Q: What surface does this minibinder cover on its target, a Hedgehog/Intein (Hint) domain-containing protein from Rhodobacterales?

The target sequence: MFVNKTKYFDAAIPVEAPIVGTVGLLAGTRVETAAGWRDVAELCCGDLLFTMDGGCRPLHDIRIAHGGDDAVRVPAGVLGADADTYLAPDQLVLVETGWAIDWLGTPVALARAGDLVGVMGIRRKAAPTRHLRMPVFAEEEILFAASGLRLFTPGGLAPSTPEYFVLLDREEAAEVLRMGPQ

The starting binder, 68 residues long: MTPRELIESAKELIKEAKKIAPDDPAVLYMEWRVNRIEKKLDDEGSISDVAVYKLKFYRSELIDFLYN

A: It covers a largely acidic patch of loops and strands: the target's stretch from M52 to R57, its T106 to V108 segment, its glutamates E139 to E141, and its loop bearing E163, Y164 and F165. The binder faces these with helices 2 and 3. All structures and outcomes here are computed predictions, not laboratory measurements.

Q: The first trial puts Y58E into the binder's helix 3. How does it fare?

A: It comes out behind the starting design in the prediction. Y58 rests against the target's D53 and hydrogen-bonds to it. The variant cannot be placed reliably, but a glutamate here would plausibly repel that aspartate while giving up the ring's packing.

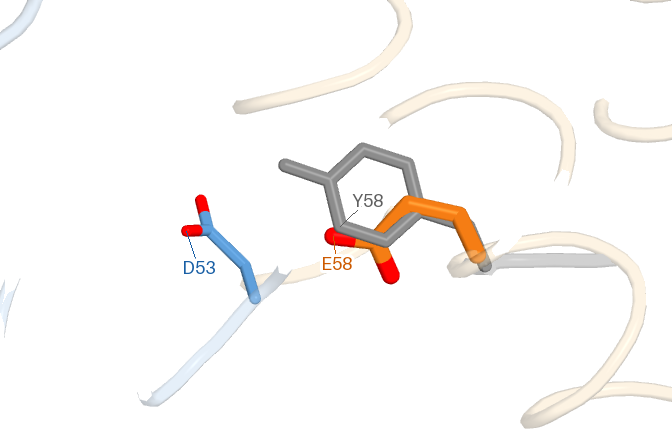
Y58E near target D53, overlaid on the earlier design's pose, with the old side chain gray, the new one orange and target residues blue. Only one of the repeated predictions is pictured each time, with dashes for its possible hydrogen bonds; a bond that most other predictions lack is treated as absent in the text.

Q: What about F57D, next door?

A: This mutation is expected to reduce affinity. The binder's F57 lies across the target's D53, G54 and G55, where the glycines leave backbone accessible to a flat ring. The new arrangement is uncertain, though a short, charged aspartate seems a poor cover for that surface.

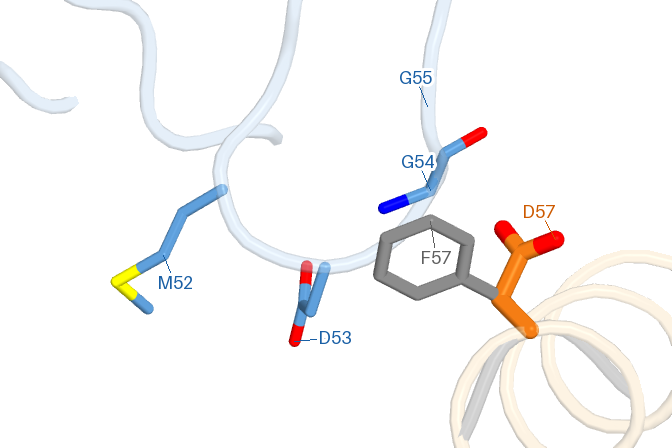
F57D overlaid on the earlier pose, with target M52, D53, G54 and G55.

Q: And V50S, near the start of helix 3?

A: The prediction is about level, so the starting design remains the current lead. V50 touches the target's E139. There is no dependable picture of the serine's contacts, but the outcome suggests that valine itself is not essential.

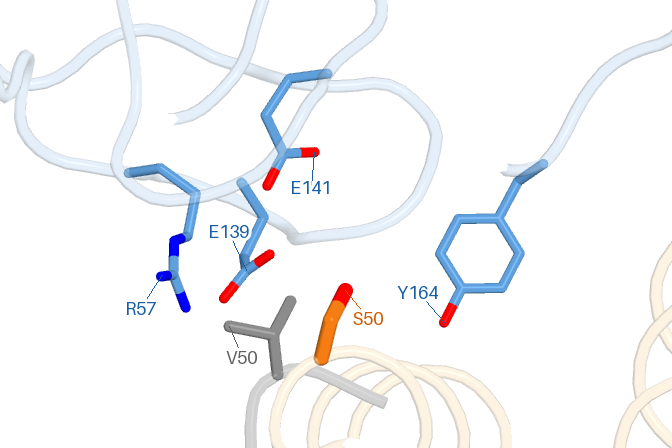
V50S with target R57, E139, E141 and Y164.

Q: What does A51D do, one residue along?

A: It falls behind in the prediction. The binder's A51 has no consistent contact with the target, and the variant's position is unresolved, so contacts do not explain this. Adding negative charge near an acidic surface is one possible cost.

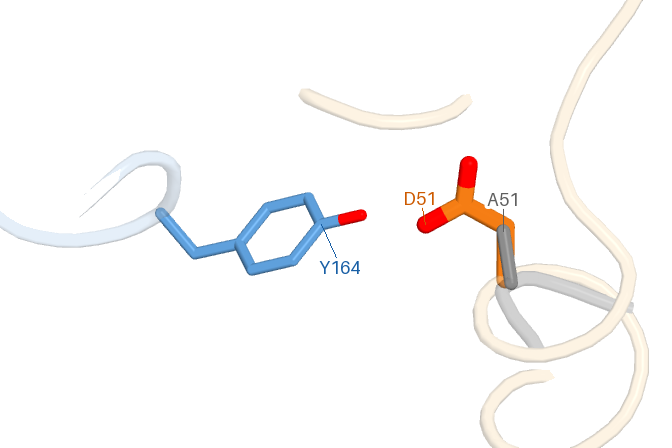
A51D superimposed on the earlier pose, with target Y164.

Q: How does Y53E, also in helix 3, compare?

A: It comes out ahead in the prediction and becomes the current lead. The binder's Y53 lies against the target's G54 and R57 and hydrogen-bonds to the G54 backbone. Glutamate trades those contacts for a salt bridge with R57. An acid probably suits this position because it faces a positive residue within an otherwise acidic patch.

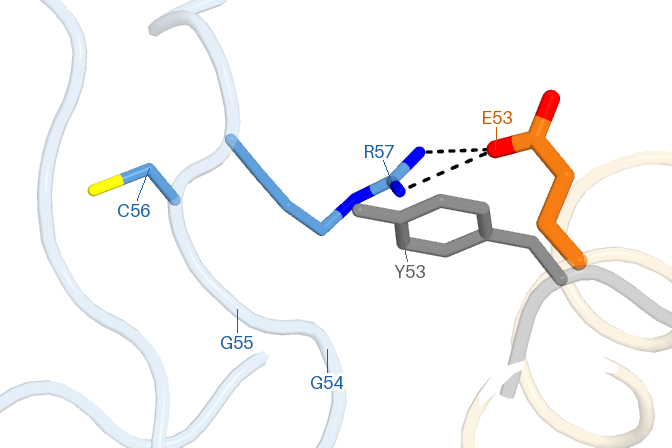
Y53E with target G54, G55, C56 and R57.

Q: With Y53E carried forward, what happens to F57D?

A: A large drop in affinity is expected. The binder again loses the ring that covers the target's D53, G54 and G55, and no trustworthy bound arrangement emerges. The new salt bridge nearby apparently cannot make up for that loss.

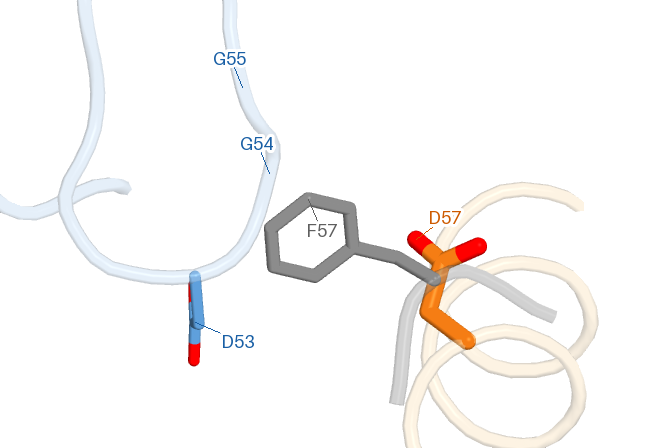
F57D with target D53, G54 and G55.

Q: Over on helix 2, what is the effect of W32S?

A: The variant comes out behind the current lead in the prediction. W32 spreads over the target's T106, P107, V108, Y164 and F165, and hydrogen-bonds to T106. Serine's placement is unclear, but it is presumably too small to span this more hydrophobic part of the site.

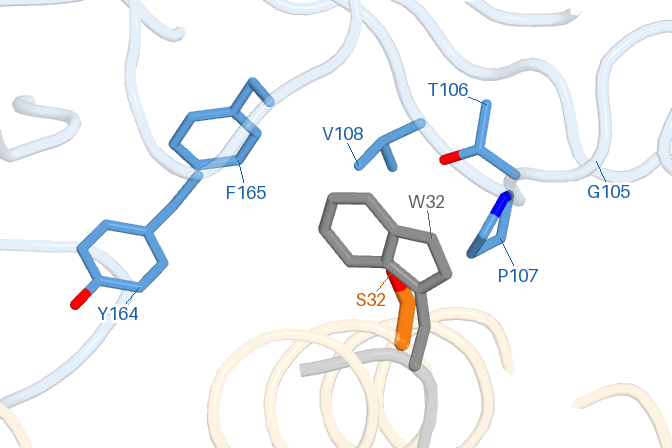
W32S with target G105 to V108, Y164 and F165.

Q: And K40H, further along that helix?

A: Predicted affinity is essentially unchanged, and the mutation is not kept. K40 leans on the target's E163 and forms a salt bridge with it, whereas histidine makes no lasting contact. That bridge seems to contribute little, as is common for charge pairs exposed to water.

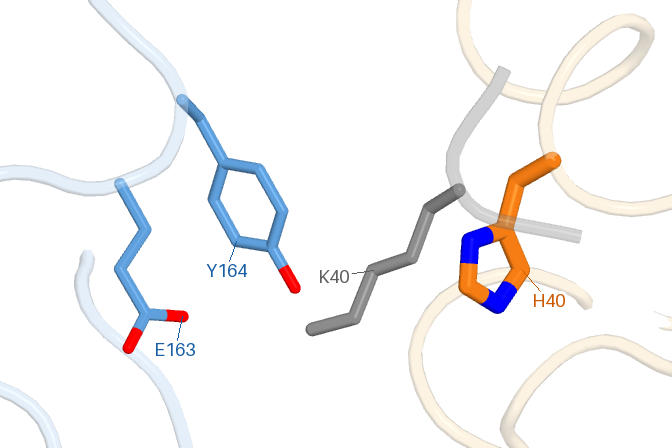
K40H with target E163 and Y164.

Q: How does the binder respond to V50Q?

A: This one is expected to reduce affinity. It replaces the valine that sits against the target's E139, and the resulting contacts are uncertain. Since serine is tolerated in the starting design, glutamine's length is a likelier problem than its polarity.

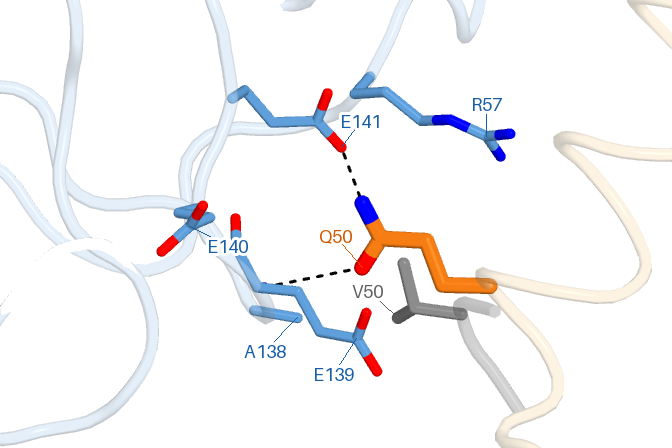
V50Q with target R57 and A138 to E141.

Q: What about A51S?

A: It roughly ties with the current lead in the prediction, so alanine stays. Both side chains only graze the target's Y164. Taken with A51D, this suggests that the position accepts a small neutral residue more readily than an acid.

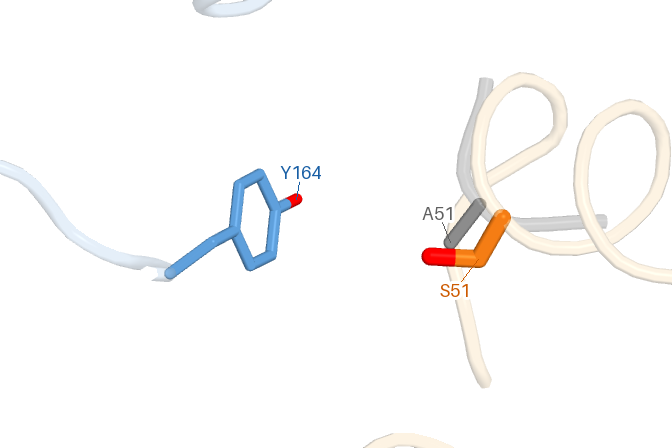
A51S with target Y164.

Q: How does Y58E fare alongside Y53E?

A: It again comes out behind in the prediction. The tyrosine's packing and hydrogen bond with the target's D53 are removed, and the variant has no well-defined placement. This trial alone cannot separate losing the ring, losing the hydroxyl and adding a charge.

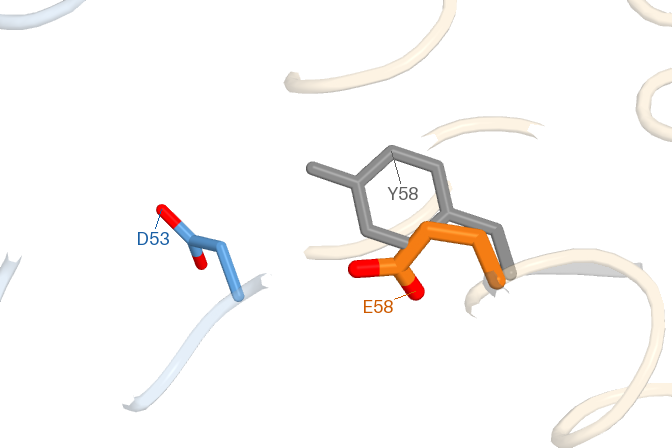
Y58E with target D53.

Q: And Y58F at the same position?

A: It is expected to enhance affinity, and joins Y53E in the current lead. Phenylalanine still rests on the target's D53, without the hydrogen bond, and the binder's K54 also loses its salt bridge to D53. Those losses do not explain a gain, though a partly buried hydroxyl may cost more in shed water than its bond repays. Set beside Y58E, the result points to the ring as the useful part.

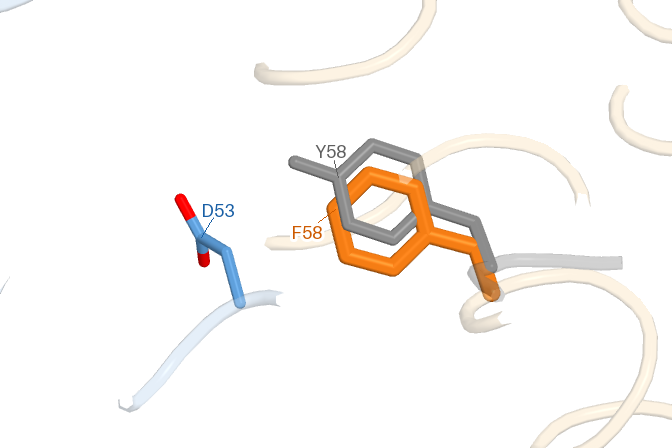
Y58F with target D53.

Q: What does F57T do to that design?

A: It puts the design behind in the prediction. Phenylalanine covers the target's D53, G54 and G55, while threonine reaches only G54. The binder's K54 regains its bridge to D53, but that evidently does not compensate. With a neutral replacement and an acidic one both unfavorable, lost coverage is the likely common cause.

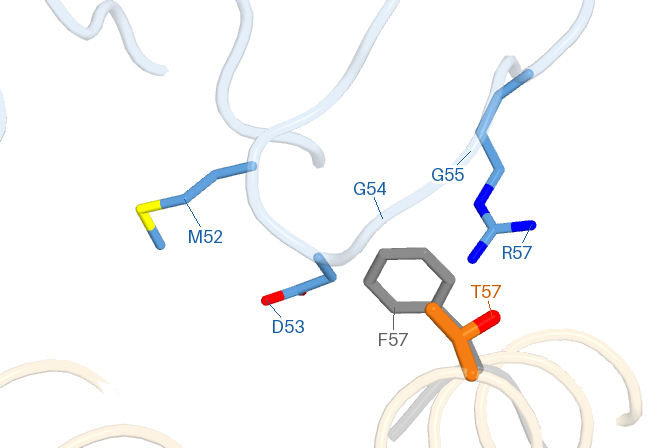
F57T with target M52 to G55 and R57.

Q: How about R33E, in helix 2?

A: It comes out far behind in the prediction. R33 forms a salt bridge with the target's D53 and lies against Y164. The variant's geometry is unreliable, but reversing the charge would be expected to turn attraction to D53 into repulsion.

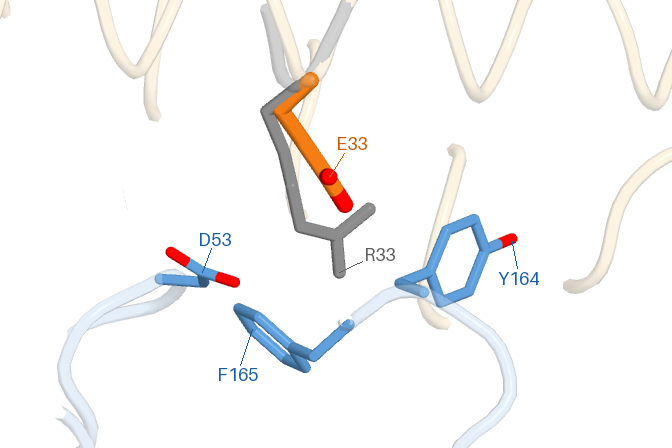
R33E overlaid on the earlier pose, with target D53, Y164 and F165.

Q: And K54Y, in helix 3?

A: This is expected to reduce affinity sharply. In the current lead, K54 touches the target's D53 and pairs with the charge of E141. Where the tyrosine would settle is unclear. It removes a positive charge from among acids, and its bulky ring may also fit poorly.

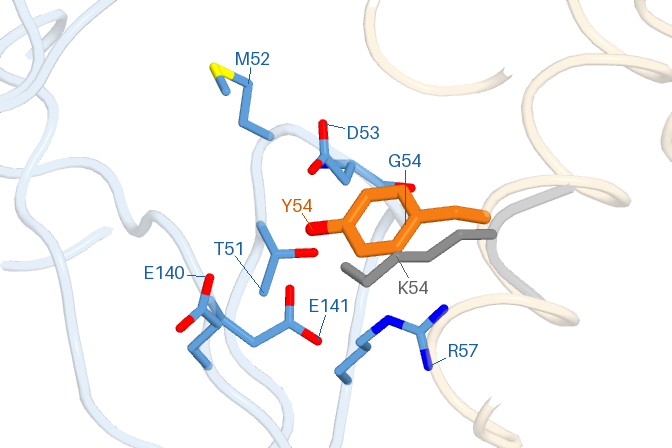
K54Y superimposed on the earlier pose, with target T51 to G54, R57, E140 and E141.

Q: What happens with R36N, in helix 2?

A: It comes out far ahead in the prediction and becomes the current lead. R36 hydrogen-bonds to the backbone of the target's E163 and Y164 and rests against Y164; asparagine keeps only the packing on Y164. Elsewhere, the binder's K54 recovers its salt bridge with D53 and gains a hydrogen bond to the target's E140 backbone. The shorter side chain may let the helices seat better. That is an inference, and the recovered bridge is unlikely to be the whole explanation, since F57T restores it too.

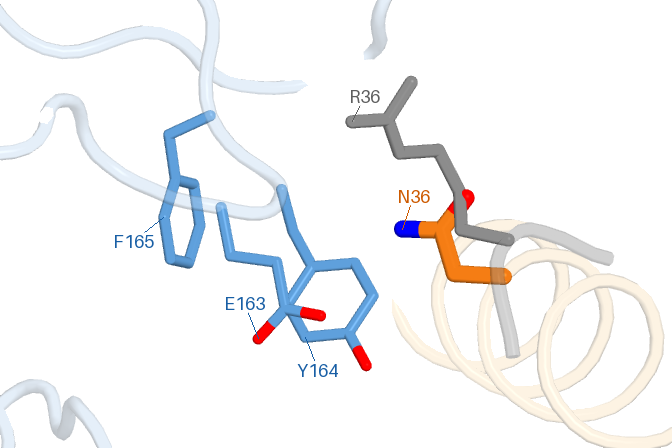
R36N with target E163, Y164 and F165.

Q: Which design ranks best overall?

A: The one carrying Y53E+Y58F+R36N, which is far ahead of the start in the prediction and has a confidently modelled interface.

Its sequence: MTPRELIESAKELIKEAKKIAPDDPAVLYMEWRVNNIEKKLDDEGSISDVAVEKLKFFRSELIDFLYN

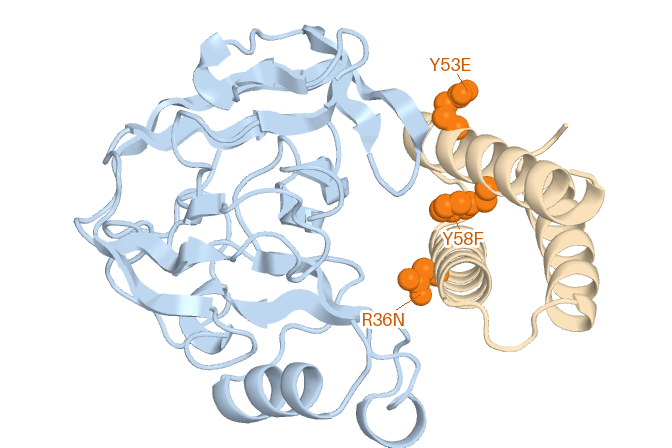
The whole final complex, with the target pale blue, the binder pale orange and the side chains changed by Y53E+Y58F+R36N as orange spheres.

Q: What does this target want from a binder?

A: The predictions favor surrounding the target's D53 with positive charges and aromatic rings. The binder's R33 and K54 supply the charges, with K54 also reaching the target's E141. Binder F57 covers the neighboring glycines, phenylalanine is preferred to tyrosine at 58, and W32 spans the target's T106 to V108 segment, Y164 and F165. In the final model, binder Y29 also hydrogen-bonds to D53 and binder S48 to E139, though no trial tests either.

At binder position 36, the predictions strongly favor asparagine over arginine. At 53 they favor glutamate over tyrosine, although its bridge to the target's R57 is not among the final design's contacts. Small neutral residues suit binder positions 50 and 51, and the salt bridge from K40 appears dispensable.

They disfavor acids at binder positions 33, 51, 57 and 58, small replacements for the rings at 32 and 57, glutamine at 50 and tyrosine at 54. A hydrogen bond is not automatically worth preserving: each retained mutation gives up hydrogen bonding at its own position and is still expected to enhance affinity.